User: A methionine sits in a loop of my target, just past two helical threonines. The target is a ProQ/FINO family protein from Providencia alcalifaciens, possibly a single domain of it, and the binder is a nanobody.

Target: MSLEEAIAVLSEYSPNLFPNGQLRPMAIGTRGALFADKKEQELSISYKKIKRCLAAISHSVKYRTTIMPDAVRFDKDGQPSGVVTELDVADTLKRIQKLAK

Starting nanobody: QVQLVESGGGLVQAGGSLRLSCAASGFTVSETPVAWYRQAPGKEREWVAAIQTYDDSTKYADSVKGRFTISRDNAKNTVYLQMNSLKPEDTAVYYCYVILELVYWGQGTQVTVSA

The predicted pose of the binder on its target:
């Protein structure tokens, strides 16, 4: 699925995760929080589709470029929840370099 | 073709100021977060400052907070690092940095702060 489709799907169910479709670092545990919403609210989106949307976003260049040191992470409700660590940045750089090889 | 070109480095006395520029081509600084890193002789490259796109927030390493300011000029496609109250410990080669399909660094600009 495309990045644009993934953003649109998640924004329908969690409109505060990426306000105005603007990608930014997600809080640790966002997948679990979205799964809990699906279960508690009996949302029509499947667990598999939630995972596919999150994968499309997290693997995208537009998402990865937001992973800068000390950047604020945001939860599904749009609230600050943690920060990007230098280890997170290092992991992102290693994955990009593996893909370039 | 993505390029980053740093400029504005030089020799300055402690307490002085410099403004570094990072001129970008092949992408737009309005849509791409940019960071500054530095590397002193015999040390590993360390993060200095970053500016985000989605909210224009700025973040700084503790060692430079209150002295350095990162900013962008979208019309010139350039990111700046204003460095005030410089200390000998700020002596390093300064690099700008972006993540796109690859990691891109500039060539660096030397900043030397004399006691």
């Amino acid at each position: 699925m495309s990045l644009e489709e993934a953003i649109a799907v998640l924004s329908e169910y969690s409109p505060n995760l990426f306000p105005n479709g603007q990608l930014r670092p997600m809080a640790i545990g966002t997948r679990g929080a979205l799964f809990a919403d699906k279960k508690e609210q009996e949302l029509s989106i499947s667990y598999k589709k939630i995972k596919r949307c999150l994968a499309a976003i997290s693997h995208s260049v537009k998402y990865r470029t937001t992973i800068m040191p000390d950047a604020v992470r945001f939860d599904k409700d749009g609230q600050p929840s943690g920060v990007v660590t230098e280890l997170d940045v290092a992991d992102t750089l290693k994955r990009i370099q593996k893909l370039a090889k | 073709q993505v390029q980053l070109v740093e400029s504005g480095g030089g020799l300055v006395q402690a307490g002085g100021s410099l403004r570094l520029s990072c001129a970008a081509s092949g992408f737009t600084v309005s849509e791409t977060p940019v960071a500054w890193y530095r590397q002193a002789p015999g040390k590993e490259r360390e993060w200095v400052a970053a500016i985000q796109t989605y909210d224009d927030s700025t973040k700084y390493a503790d060692s430079v907070k209150g002295r350095f300011t990162i900013s962008r000029d979208n019309a010139k496609n350039t990111v700046y690092l204003q460095m005030n109250s410089l200390k000998p410990e700020d002596t390093a080669v300064y690099y700008c940095y972006v993540i796109l399909e690859l990691v891109y660094w500039g060539q660096g600009t030397q900043v030397t702060v004399s006691a």

How does the nanobody meet that methionine?

Expert: All structures and binding outcomes here are computed from models of the pair, not measured. Numbering runs sequentially along each chain, not by an antibody scheme. The methionine is the target's Met68, and the nanobody's Pro33, Ala35 and Tyr97 lie against it. Nearby, CDR2 meets the target's Thr66, while CDR3 covers helical residues including Arg64, Thr65 and Leu93.

User: Each mutant builds on the best design so far. In CDR1, Pro33 rests on the target's Thr65 and Met68. How does binding shift, if at all, with P33A?

Expert: Predicted binding shifts upward, so this swap is carried forward. Ala33 still touches Met68, and its backbone hydrogen-bonds to Thr65. Proline lacks a backbone NH, so restoring that donor probably helps. The nanobody's Tyr54 and Leu100 also gain contacts, though Ile99 loses some.

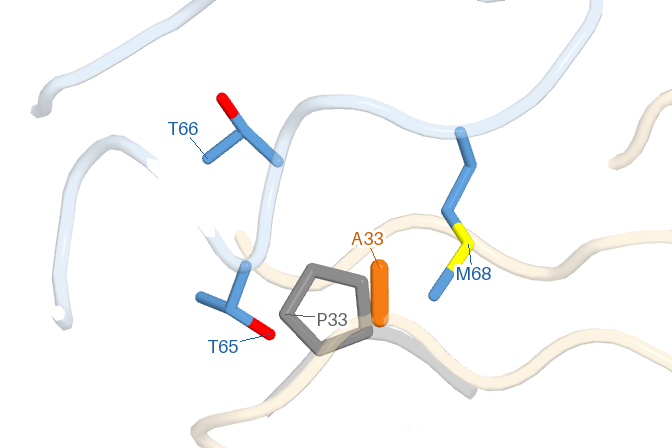
P33A beside the target's Thr65, Thr66 and Met68, with the old side chain gray, the new one orange and target residues blue. Here and below, any dashes link polar atoms that lie close in one sampled model; the discussion ignores those that don't recur across predictions.

User: Thr32 in CDR1 grazes the target's Thr65, Thr53 in CDR2 grazes Thr66, and Glu101 in CDR3 grazes Val61 and Ile96. What's the verdict on T32V, T53N and E101D together?

Expert: Favourable: modelled binding improves, and all three stay. Val32 settles against Thr65, while Asn53 and Asp101 remain peripheral. The nanobody's Ile99 regains Thr65, and Leu100 eases off Val61. Closer packing around Thr65 may help, but no single swap can take the credit.

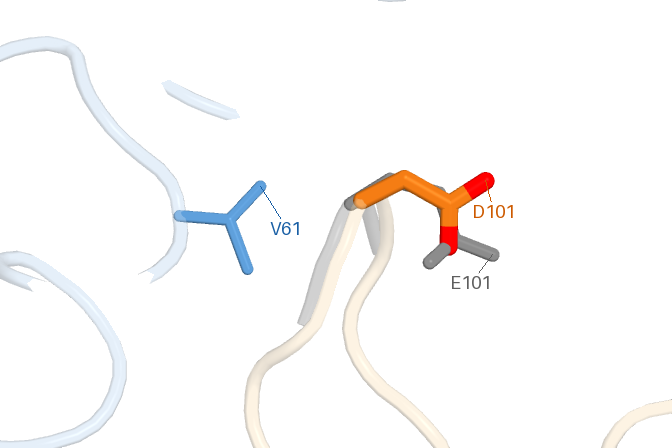
E101D with the target's Val61.

User: Leu100 in CDR3 now only brushes the target's Val61 and Arg64. Tighter or looser after L100K?

Expert: Much looser, by prediction. Lys100 makes only glancing contacts, and the nanobody's Ala35 and Tyr97 come off the target's Met68. A positive charge near Arg64 may be unwelcome. Leucine stays.

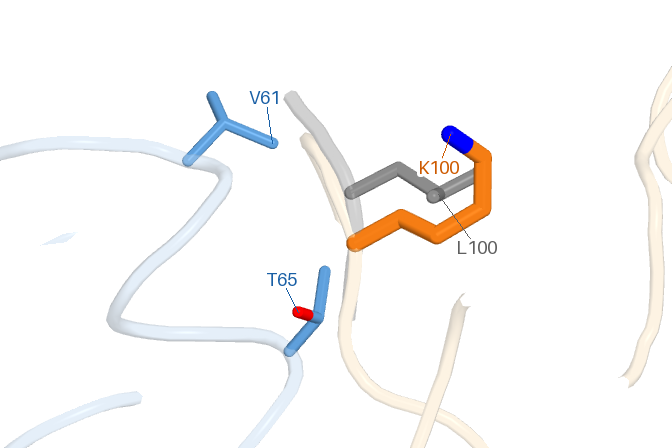
L100K with the target's Val61 and Thr65.

User: Gln52 in CDR2 lies against the target's Thr66 and hydrogen-bonds to its backbone. True or false: Q52N strengthens binding.

Expert: False; predicted binding gets far weaker, and no reliable complex emerges. Asparagine keeps the amide but is one carbon shorter, so it plausibly cannot reach that backbone. Glutamine stays.

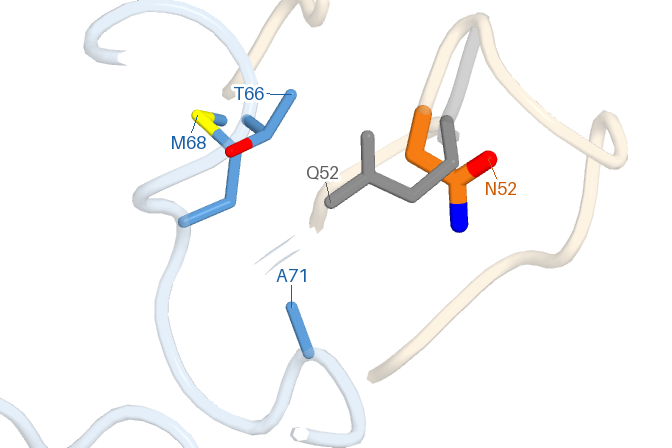
Q52N with the target's Thr66, Met68 and Ala71.

User: Tyr97 in CDR3 leans on the target's Met68 and Leu93. Is binding lost with Y97I?

Expert: Yes, computed binding declines sharply, so the swap is dropped. Ile97 finds no lasting contact, and the nanobody's Ala33 and Ala35 also lose Met68. Isoleucine is hydrophobic, but probably too short and branched to span this gap.

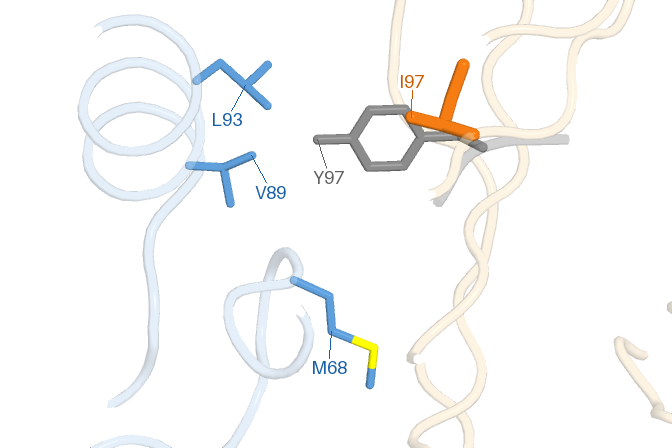
Y97I with the target's Met68, Val89 and Leu93.

User: Val32 touches the target's Thr65, Ala33 bonds to Thr65 and touches Met68, and Gln52 bonds to Thr66. How does binding shift with V32T, A33N and Q52E?

Expert: It shifts far downward in the prediction, with no trustworthy pose, and none is kept. Glutamate lacks glutamine's hydrogen-bond donor, and asparagine may crowd Met68, but the effects cannot be separated.

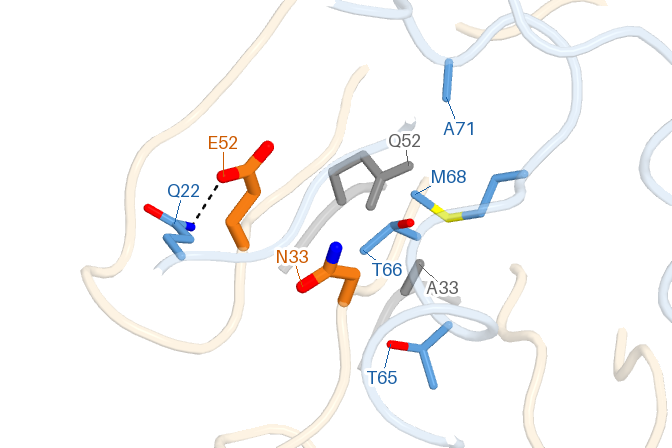
A33N and Q52E with the target's Gln22, Thr65, Thr66, Met68 and Ala71.

User: Val34 in CDR1 hardly reaches the target's Met68. What's the verdict on V34S?

Expert: Neutral. Predicted binding is about unchanged, and valine stays. Ser34 is equally marginal, probably because this side chain faces the nanobody's core.

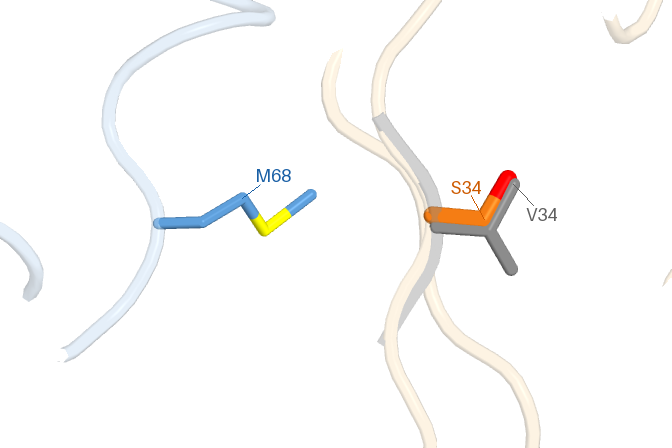
V34S with the target's Met68.

User: Ile99 in CDR3 nestles against the target's Arg64, Thr65 and Leu93, and its backbone bonds to Thr65. Tighter or looser after I99E?

Expert: Far looser, the model predicts, and it cannot place the nanobody with confidence. Although Arg64 might seem to invite an acid, burying a charge beside Leu93 is probably costly. Isoleucine stays.

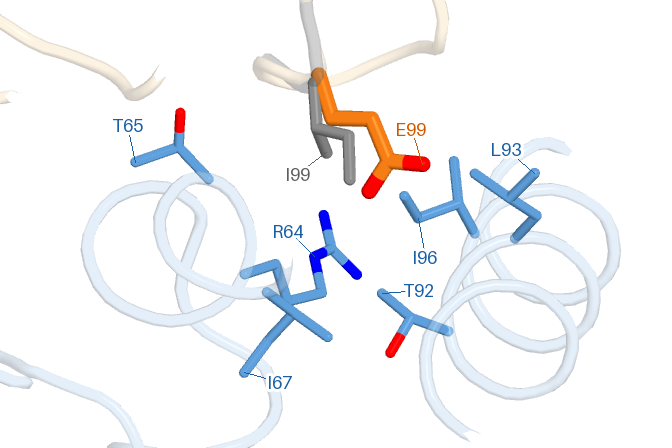
I99E laid onto the earlier design's pose, with target residues including Arg64, Thr65, Leu93 and Ile96.

User: Back to Tyr97, which touches the target's Met68 and Leu93. True or false: Y97M strengthens binding.

Expert: True, predicted binding improves, making this the best design so far. Met97 keeps Met68 and gives up Leu93, while the nanobody's Leu100 and Val103 close onto the target's Val61 and Ile96. Long, flexible methionine seems to reach where isoleucine cannot, and its slimness may let CDR3 settle better than tyrosine does.

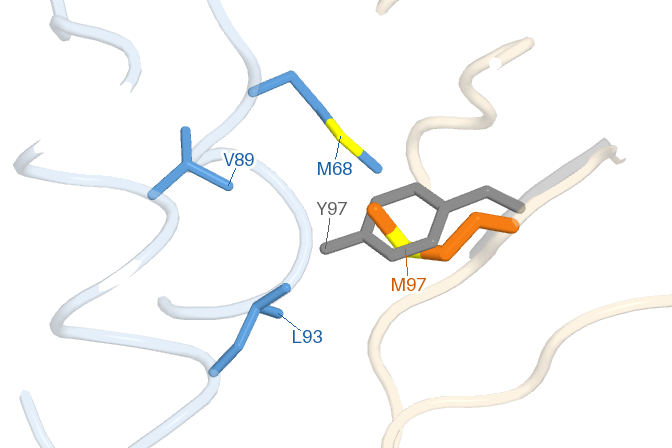
Y97M with the target's Met68, Val89 and Leu93.

User: Ile99 still meets the target's Arg64, Thr65 and Leu93. Is binding lost with I99G?

Expert: Yes, modelled binding declines steeply, and the pose moves. Gly99 merely skims the target's Val61, Lys62 and Thr65, while the nanobody's Ala33 loses its Thr65 bond and Met68 contact. New contacts elsewhere do not compensate. The isoleucine side chain probably anchors the loop, and it stays.

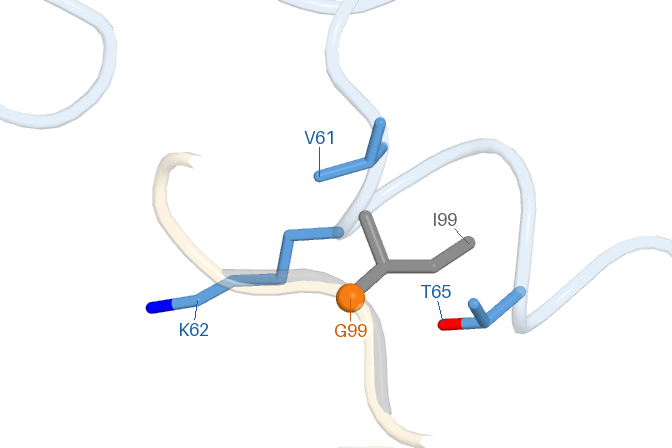
I99G with the old binder laid onto the new pose, beside the target's Val61, Lys62 and Thr65.

User: Val34 remains at the fringe of the target's Met68. Does binding shift with V34T?

Expert: It doesn't shift appreciably in the prediction, so valine stays. Threonine, like serine, only grazes Met68, suggesting this side chain contributes little to the interface.

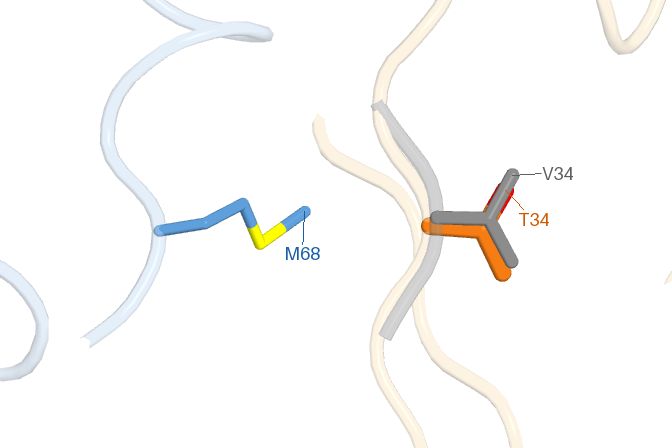
V34T with the target's Met68.

User: Asn53 in CDR2 lightly brushes the target's Thr65 and Thr66. What's the verdict on N53D?

Expert: Unfavourable, with weaker predicted binding, so asparagine stays. Asp53 brushes the same threonines, and the contacts don't explain the drop. A charge with no partner is one possibility.

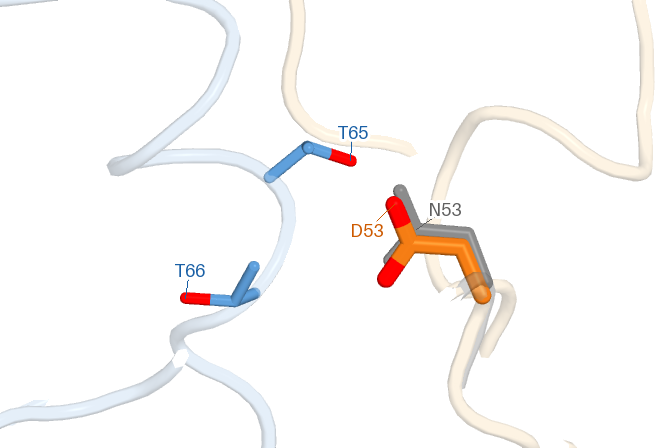
N53D with the target's Thr65 and Thr66.

User: Ala33 meets the target's Thr65 and Met68, Tyr54 in CDR2 covers Gln22, Arg24, Pro25 and Thr66, and Asp101 skims Val61 and Ile96. Tighter or looser after A33I, Y54M and D101I?

Expert: Much looser as modelled, without a dependable pose, so all three are dropped. Isoleucine may be too bulky at position 33, or the flat ring at 54 may be missed; this mutant cannot tell us.

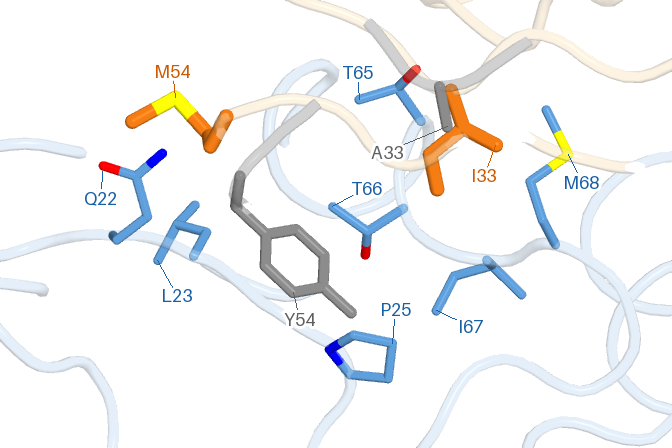
Y54M and A33I laid onto the earlier design's pose, with target residues including Gln22, Pro25, Thr65, Thr66 and Met68.

User: Again Ile99, against the target's Arg64, Thr65 and Leu93. True or false: I99V strengthens binding.

Expert: False; computed binding gets weaker, though less drastically than with glycine or glutamate. Val99 keeps Arg64 and the backbone bond, but no longer sits snugly against Thr65 or Leu93. Isoleucine's extra carbon apparently fills that space, so it stays.

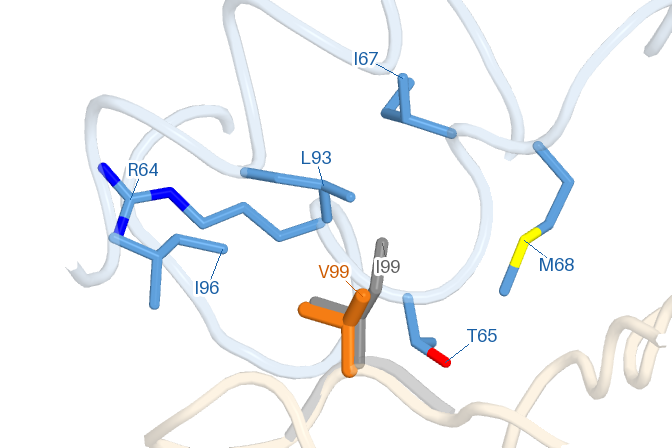
I99V with target residues including Arg64, Thr65, Leu93 and Ile96.

User: Leu100 now rests on the target's Val61. Is binding lost with L100F?

Expert: No, it's predicted to be preserved at about the same level, and leucine stays. Phe100 touches Val61 and Thr65, but the nanobody's Ala35 and Met97 lose Met68. Gains and losses may cancel.

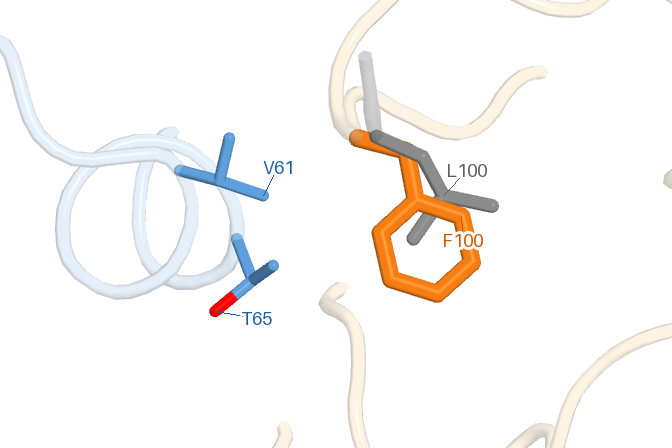
L100F with the target's Val61 and Thr65.

User: Ala50 in CDR2 touches the target's Met68. How does binding shift with A50M?

Expert: It hardly shifts, according to the model, so alanine stays. Met50 keeps Met68 and reaches the target's Ala71, and the nanobody's Ile99 also gains Met68. There seems to be room here, but filling it brings no clear benefit.

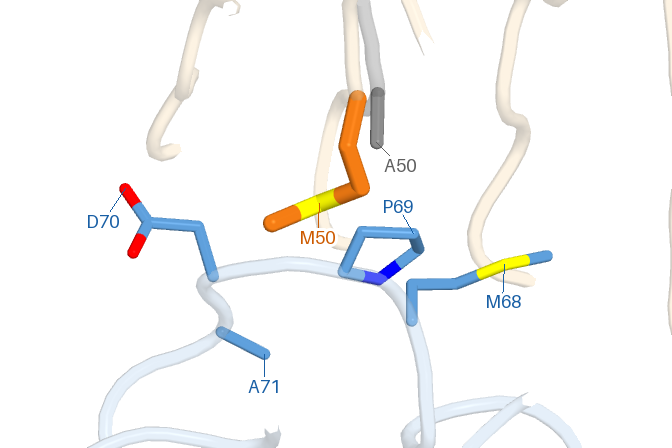
A50M with the target's Met68, Pro69, Asp70 and Ala71.

User: Val32 touches the target's Thr65, Gln52 bonds to Thr66, and Ile99 meets Arg64, Thr65 and Leu93. What's the verdict on V32Q, Q52Y and I99H?

Expert: Unfavourable, with far weaker predicted binding and no credible docking, so none is kept. Positions 52 and 99 have each resisted single swaps, making them plausible causes, though neither is isolated here.

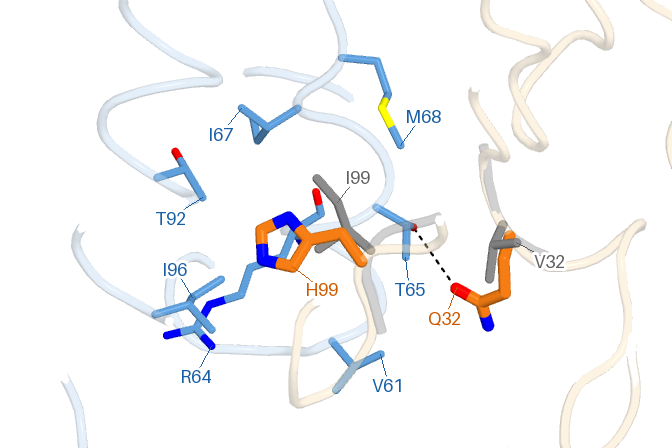
I99H and V32Q with target residues including Val61, Arg64, Thr65, Met68 and Ile96.

User: Leu100 still lies against the target's Val61. Tighter or looser after L100G?

Expert: Neither, really, in the prediction, and leucine stays. Gly100 just skims Val61 and Arg64. Since both glycine and phenylalanine are tolerated, lysine's penalty probably comes from charge rather than size.

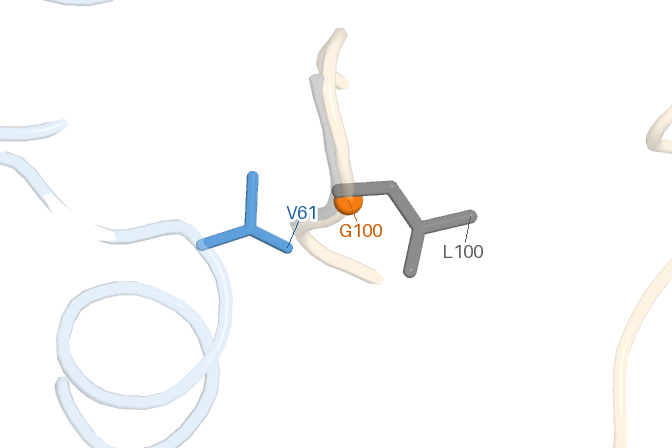
L100G with the target's Val61.

User: Tyr54 spreads across the target's Gln22, Arg24, Pro25 and Thr66. True or false: Y54F strengthens binding.

Expert: False; predicted binding is essentially unchanged, so tyrosine stays. Phe54 keeps those contacts and adds the target's Phe74. The hydroxyl appears dispensable.

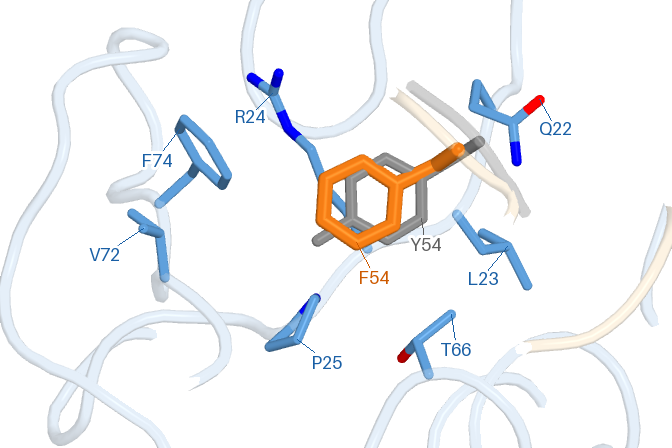
Y54F with target residues including Gln22, Arg24, Pro25, Thr66 and Phe74.

User: Which design comes out best overall?

Expert: The one carrying T32V, P33A, T53N, Y97M and E101D. It is predicted to bind far better than the starting nanobody, with a confidently modelled interface.

Final nanobody: QVQLVESGGGLVQAGGSLRLSCAASGFTVSEVAVAWYRQAPGKEREWVAAIQNYDDSTKYADSVKGRFTISRDNAKNTVYLQMNSLKPEDTAVYYCMVILDLVYWGQGTQVTVSA

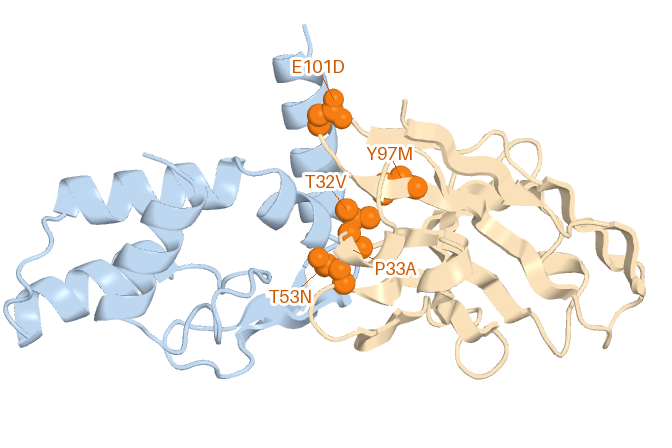
The whole final complex, with the target pale blue, the binder pale orange and side chains that differ from the start as orange spheres.

User: What does this target want from a binder?

Expert: The predictions favor a close fit around the target's Thr65, Thr66 and Met68. On the nanobody, that means alanine at 33, with a backbone free to bond to Thr65; glutamine at 52, long enough to reach Thr66's backbone; flexible, hydrophobic methionine at 97 against Met68; and isoleucine at 99, filling the space by Arg64, Thr65 and Leu93.

Around that core, the favored design has Val32 on the target's Thr65, either tyrosine or phenylalanine at 54 over Gln22, Arg24 and Pro25, and Val103 against Leu93 and Ile96. The framework's Trp47 and CDR2's Lys59 meet the target's Asp70, though neither is varied. Nanobody positions 34, 50 and 100 tolerate the uncharged replacements tried, without clear gain.

The predictions argue against proline at 33, a shorter amide at 52, isoleucine at 97, a smaller or acidic residue at 99, aspartate at 53 and lysine at 100.